The starting design is a 93-residue helical minibinder directed at a carrier domain-containing protein from Micrococcales.

Target sequence: MTATTRPPVPTREQALADLVDVLGVGGSAAHEIGLDDDLTDHGLDSVRLMALLERWRAAGWPVEFAQVAVEPTLRGALRALGVPTP

Starting design: SDEEKELARRLFSGDEEKAESFFEEIIEAVKKKGKNKKAKEFFKNFIFYVIELQDLPLIEIMKKVAEENGGDDIIEKAIEILKDALEDLEKAQ

Binder helix 1 lies along target V47, R48 and A51, and helix 2 crosses target M50, F65 and A66. From helix 3, F42 nestles among target T40, L49, F65 and P72, while N45 hydrogen-bonds to target S46. All structures and binding effects here come from computational prediction, not measurement.

Each candidate is compared with the parent sequence, the best design up to that point. Residues belong to the binder unless marked as the target's.

## Candidate 1: A8E

A8 in helix 1 rests against target V47. Glutamate here is expected to enhance affinity, and this becomes the parent sequence. E8 makes no lasting contact, so the cause is unclear, though the E3 salt bridge to target R48 and an unfavorable approach of E4 to target D45 both disappear.

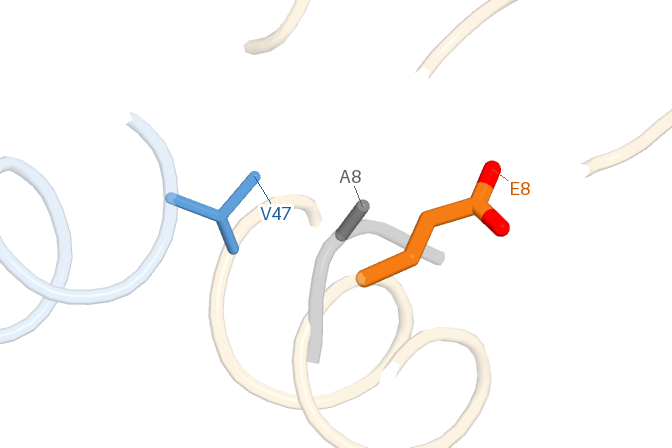
A8E near target V47, with the old side chain gray, the new one orange and target residues blue. Only one of the repeated predictions is pictured each time, with dashes for its possible hydrogen bonds; the discussion ignores those that don't recur across predictions.

## Candidate 2: N45K

N45 in helix 3 touches target D45 and hydrogen-bonds to the side chain and backbone of target S46. The candidate is predicted to bind much more weakly. Lysine finds no steady partner despite the nearby acid, suggesting that this spot suits a short, neutral polar group.

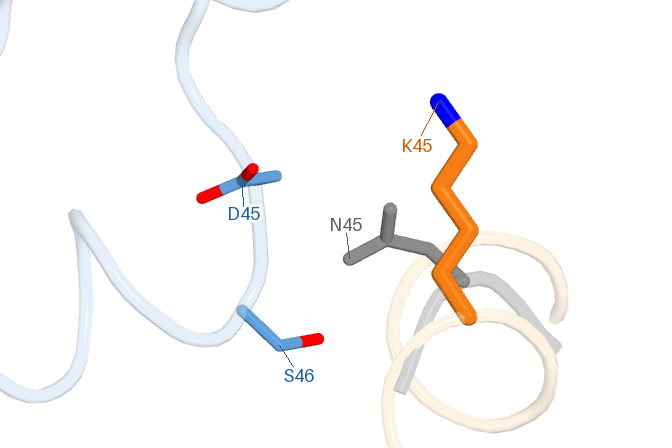
N45K beside target D45 and S46.

## Candidate 3: F46Y

F46 in helix 3 leans on target S46. Predicted affinity stays about level, and the parent sequence stands. Tyrosine also reaches target V47, but its hydroxyl gains no hydrogen bond to the target.

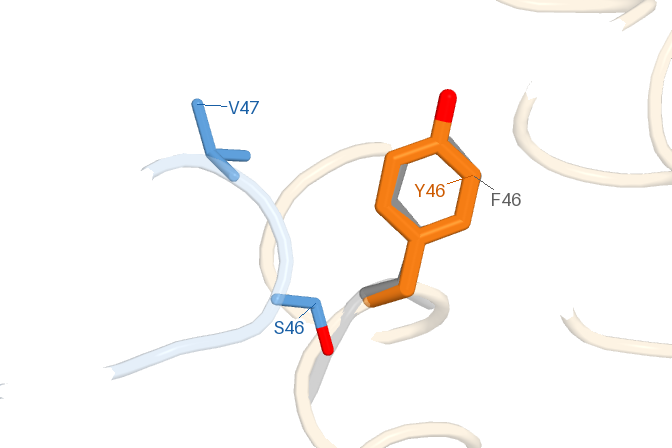
F46Y with target S46 and V47.

## Candidate 4: A29G

A29 in helix 2 sits against target A66. Removing its methyl group is predicted to diminish binding sharply. Glycine hardly reaches that residue and favors helices less, so both packing and helix stability may suffer.

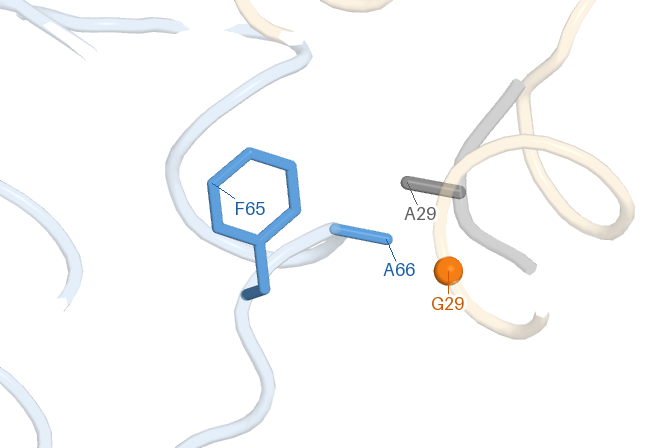
A29G opposite target F65 and A66.

## Candidate 5: L11F, F22L, F46L

L11 and F22 both contact target M50, and F46 contacts target S46. Together, the substitutions are expected to reduce affinity greatly. F11 shifts to target E54, L22 leaves target M50, and L46 picks that methionine up. The rearranged hydrophobic cover may fit poorly, but no single substitution can be blamed.

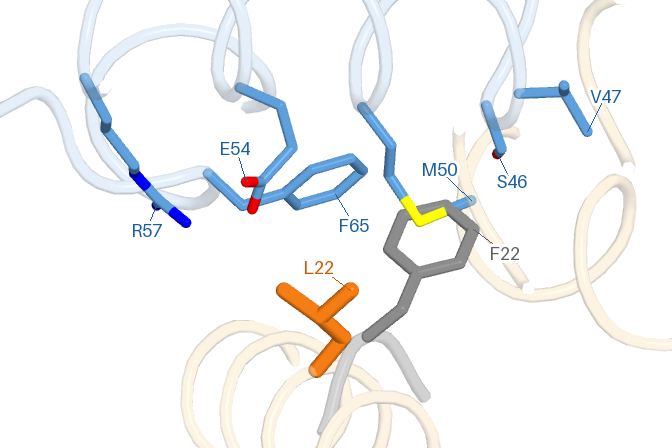
F22L amid target M50, E54, R57 and F65.

## Candidate 6: F22I, A39V, Y49Q

F22 touches target M50, A39 only grazes target A69, and Y49 lies on target V47. This candidate is predicted to bind more tightly and is the new parent sequence. I22 retains the methionine contact, V39 reaches target A69 and V70, and Q49 hydrogen-bonds to target D45. Fuller packing and the new polar contact may outweigh the hydrogen bonds N45 loses, though their shares are unknown.

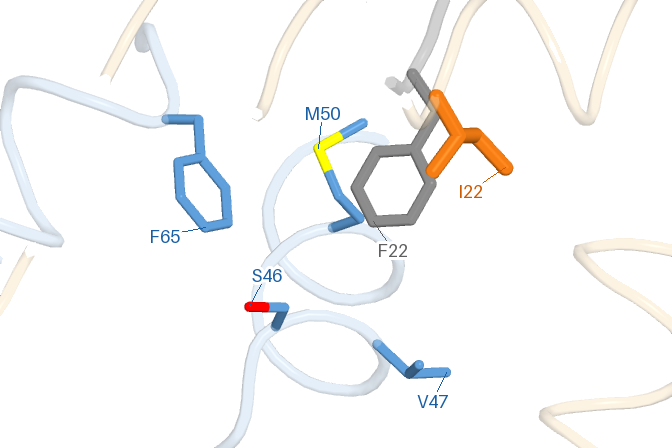
F22I near target M50 and F65.

## Candidate 7: L7R

L7 in helix 1 covers target V47. Arginine is expected to reduce affinity. It replaces a hydrophobic contact with a positive charge near target R48, which probably repels it, and F12 loses its contacts with target M50 and A51.

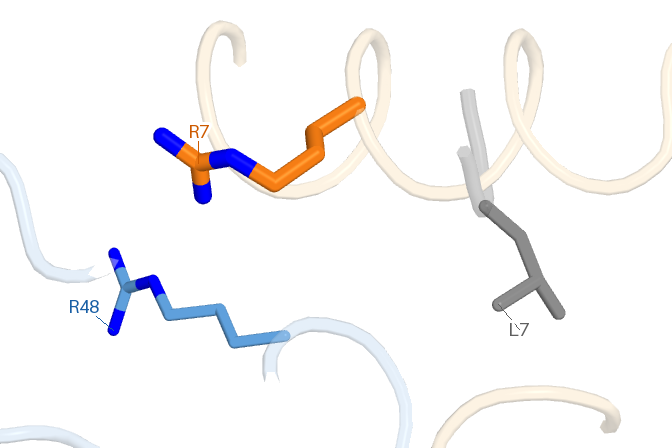
L7R near target R48, with the old binder overlaid on the new pose.

## Candidate 8: E4T, K33F, F42Y

E4 has no steady partner, K33 touches target V70, and F42 fills the pocket around target L49 and F65. Predicted binding barely changes, so none is kept. T4 meets target V47 and R48, F33 adds target A66, and Y42 hydrogen-bonds to the backbone of target L44. Losses, including a salt bridge from K32 to target E64, may offset these gains.

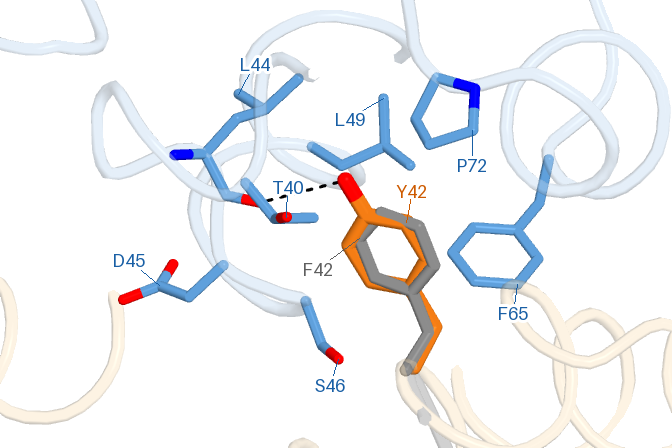
F42Y among target T40, L44, L49, F65 and P72.

## Candidate 9: E4S, E8L, K37D

Of these residues, only E8 now contacts the target, at V47. Affinity is expected to remain similar, leaving the parent sequence in place. S4 hydrogen-bonds to target R48, L8 stays on target V47, and D37 makes no contact. L7 and L11 gain packing as F12 loses it, perhaps an even trade.

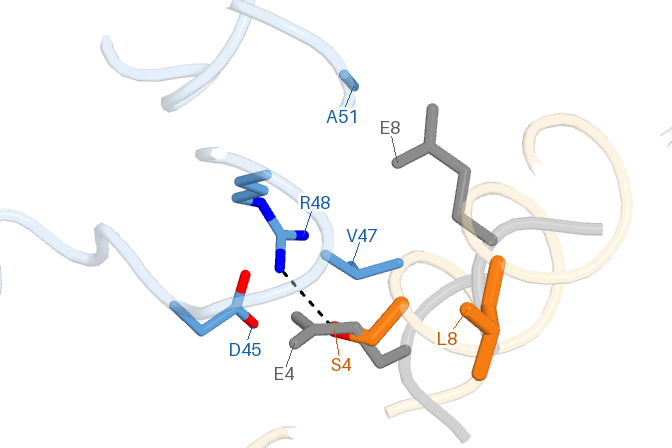
E4S and E8L facing target D45, V47, R48 and A51.

## Candidate 10: E8I, K18R, I26A

E8 touches target V47, K18 pairs with target E54, and I26 presses against target M50 and F65. The set is predicted to diminish binding. I8 and R18 preserve their predecessors' contacts, whereas A26 scarcely reaches either partner. That lost hydrophobic bulk is a plausible cause, although it is not tested alone.

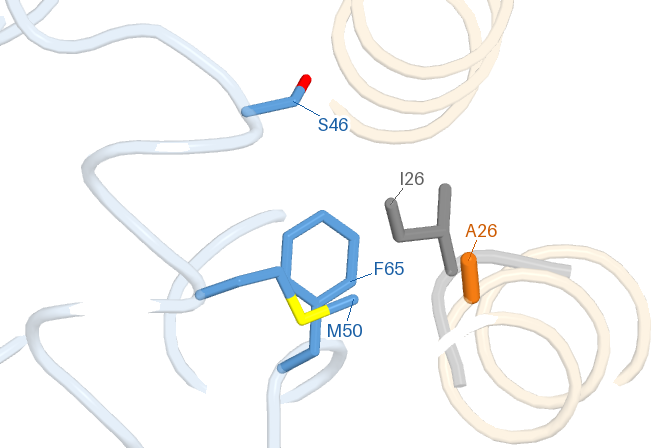
I26A opposite target M50 and F65.

## Candidate 11: E25Q

E25 in helix 2 lies against target M50 and F65, forms a salt bridge with target R57 and hydrogen-bonds to the target F65 backbone. The amide leaves predicted affinity essentially unchanged and is not adopted. Q25 still touches the methionine and hydrogen-bonds to the arginine, so the charge seems dispensable.

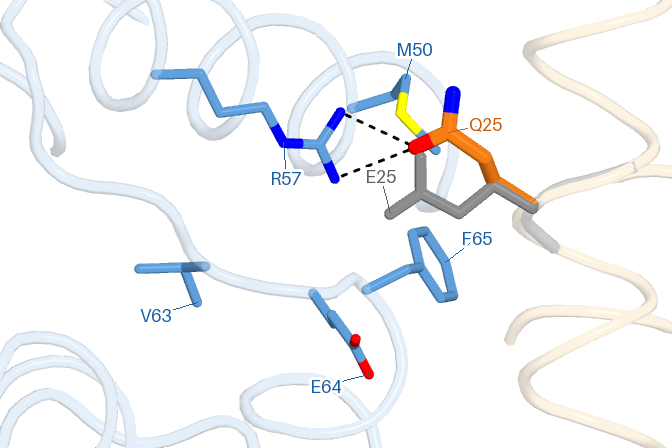
E25Q with target M50, R57 and F65.

## Candidate 12: L7F, K38I, F43L

L7 contacts target V47, K38 pairs with target D38 and touches target P72, and F43 just brushes target S46. The candidate is predicted to bind far more weakly, and no reliable docking arrangement emerges. Isoleucine cannot form the salt bridge, but the actual cause remains unresolved.

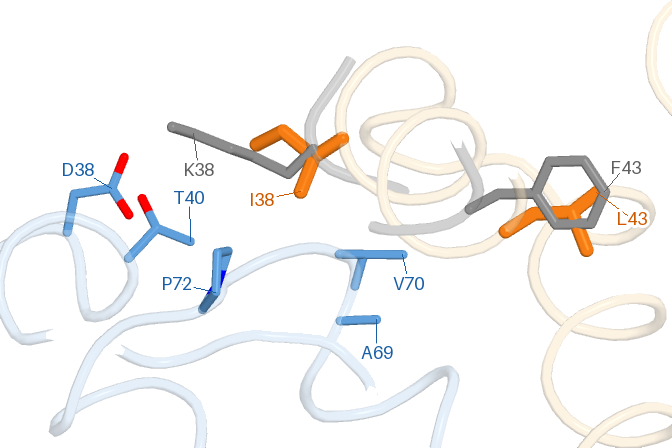
K38I and F43L with target D38, T40, V70 and P72.

## Candidate 13: E4N, V50L, L56P

None of these residues, in helices 1, 3 and 4 respectively, contacts the target steadily. No real shift in affinity is expected, and the parent sequence is retained. N4 gains a hydrogen bond to target D45, while L50 and P56 stay off the interface, which may explain their tolerance.

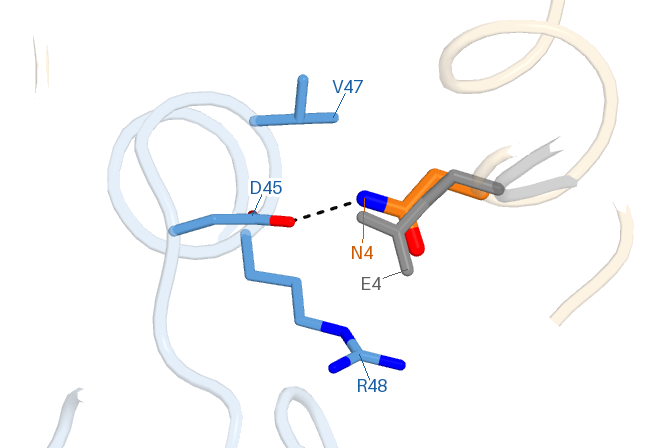
E4N near target D45, V47 and R48.

## Candidate 14: E25Y, K38R, V39I

E25 and K38 form salt bridges with target R57 and D38 respectively, and V39 contacts target A69 and V70. These substitutions are expected to reduce affinity substantially. Both bridges vanish: Y25 lies against the arginine and bonds to the target V63 backbone, while R38 moves to target V70. I39 trades target A69 for A66. The added bulk may push the binder out of register.

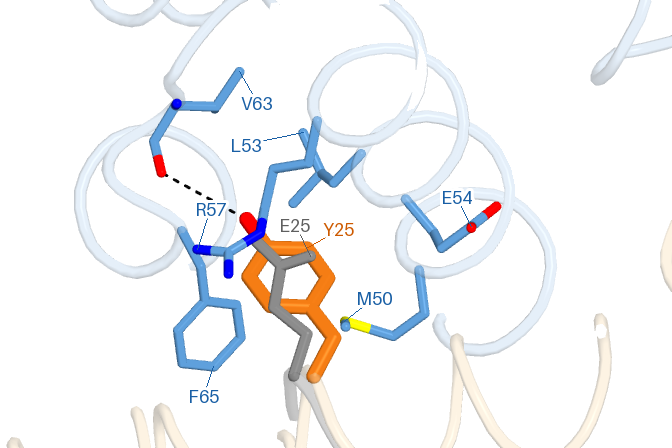
E25Y near target M50, R57, V63 and F65, with the old binder overlaid on the new pose.

## Candidate 15: E25Q, A29R, N36L

E25 pairs with target R57, A29 fits against target F65 and A66, and loop residue N36 hydrogen-bonds to the target V70 backbone. Predicted binding drops steeply, and the model cannot place the binder with confidence. Since E25Q alone is neutral, crowding by R29 or loss of the N36 hydrogen bond is more likely responsible.

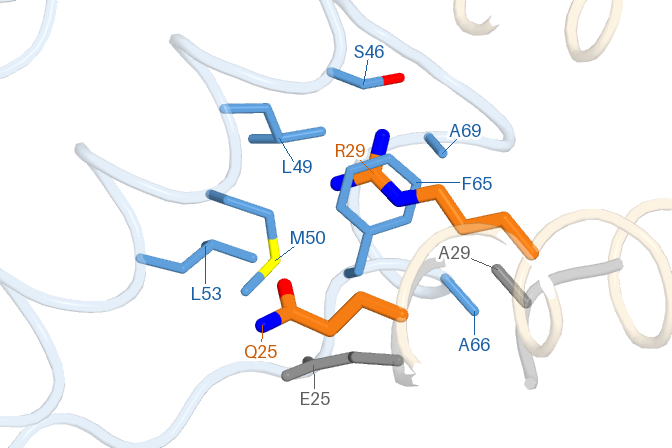
E25Q and A29R near target M50, F65 and A66, with the variant overlaid on the earlier design's pose.

## Candidate 16: E4T, E8A, F42Y

E4 lacks a steady contact, E8 touches target V47, and F42 occupies its pocket. The combination is predicted to boost binding and takes over as the parent sequence. T4 hydrogen-bonds to target R48, A8 keeps the valine contact, and Y42 bonds to the target L44 backbone. L7 also gains target R48 and A51. Candidate 8 shares E4T and F42Y without a predicted gain, so the benefit apparently depends on restoring A8, keeping K33, or both.

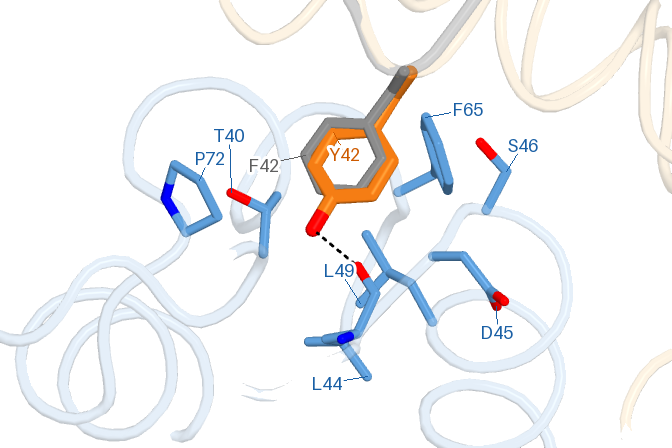
F42Y in the pocket lined by target T40, L44, L49, F65 and P72.

## Candidate 17: E3Q, L11I, I22M

E3 hydrogen-bonds to the target V25 backbone, L11 spans target V47, M50, A51 and E54, and I22 touches target M50. Weaker binding is predicted for this candidate. Q3 loses the hydrogen bond, I11 retains only target A51, and M22 stays on the methionine. Thinner coverage by helix 1 is a likely contributor.

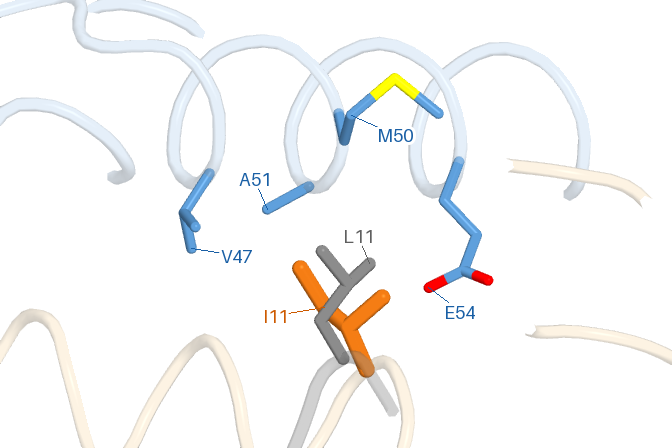
L11I facing target V47, M50, A51 and E54.

## Candidate 18: T4E, K18E, E25Q

T4, K18 and E25 engage target R48, E54 and R57 respectively. The substitutions are predicted to diminish binding severely. E4 forms a salt bridge with target R48 but also approaches target D45, E18 loses its partner, and Q25 keeps a hydrogen bond to target R57. With E25Q tolerated earlier, the new acids near target carboxylates are the likelier culprits.

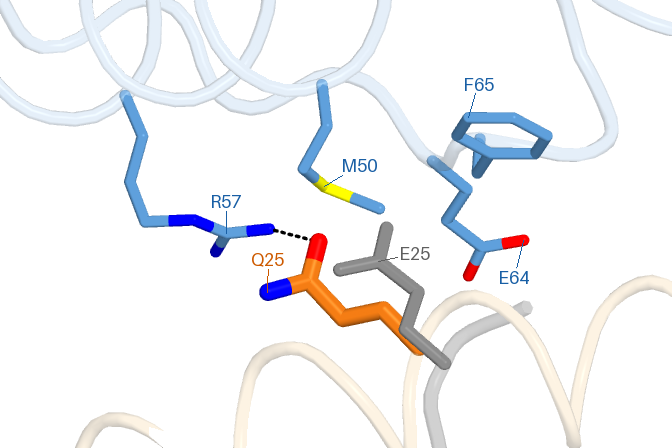
E25Q beside target M50, R57, E64 and F65.

## The final design and what the target favors

Candidate 16 is the best overall. It differs from the start by E4T, F22I, A39V, F42Y and Y49Q, has a confidently modelled interface and is predicted to bind much more tightly.

Final design: SDETKELARRLFSGDEEKAESIFEEIIEAVKKKGKNKKVKEYFKNFIFQVIELQDLPLIEIMKKVAEENGGDDIIEKAIEILKDALEDLEKAQ

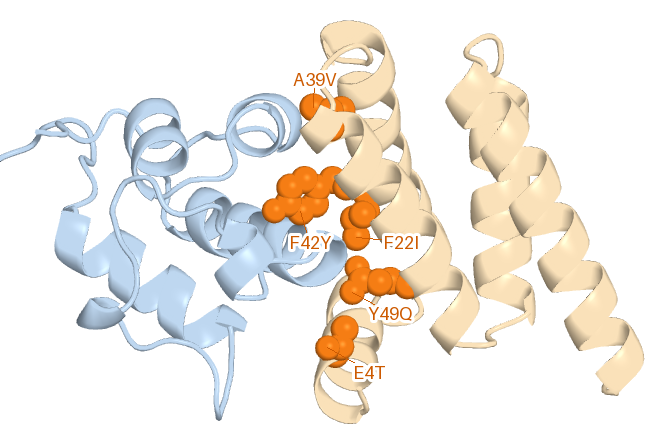
The final complex, with the target pale blue, the binder pale orange and side chains changed from the start as orange spheres.

The predictions favor a closely fitted hydrophobic center: L7 and L11 over target V47 and A51, I22 and I26 on target M50, V39 by target A69 and V70, and an aromatic ring at position 42 in the pocket by target L49 and F65. Alanine suits position 29, where glycine fares badly and arginine probably does too.

Around this center, they favor neutral polar groups: T4 toward target R48, N36 at the target V70 backbone, and N45 and Q49 by target D45 and S46. K18 and K38 complement target E54 and D38, and position 25 accepts glutamate or glutamine opposite target R57. Many of these preferences rest on grouped substitutions and are tentative.

The predictions argue against arginine at position 7, lysine at 45 and, less certainly, an acid at 18, a smaller side chain at 26 or added bulk across positions 25, 38 and 39.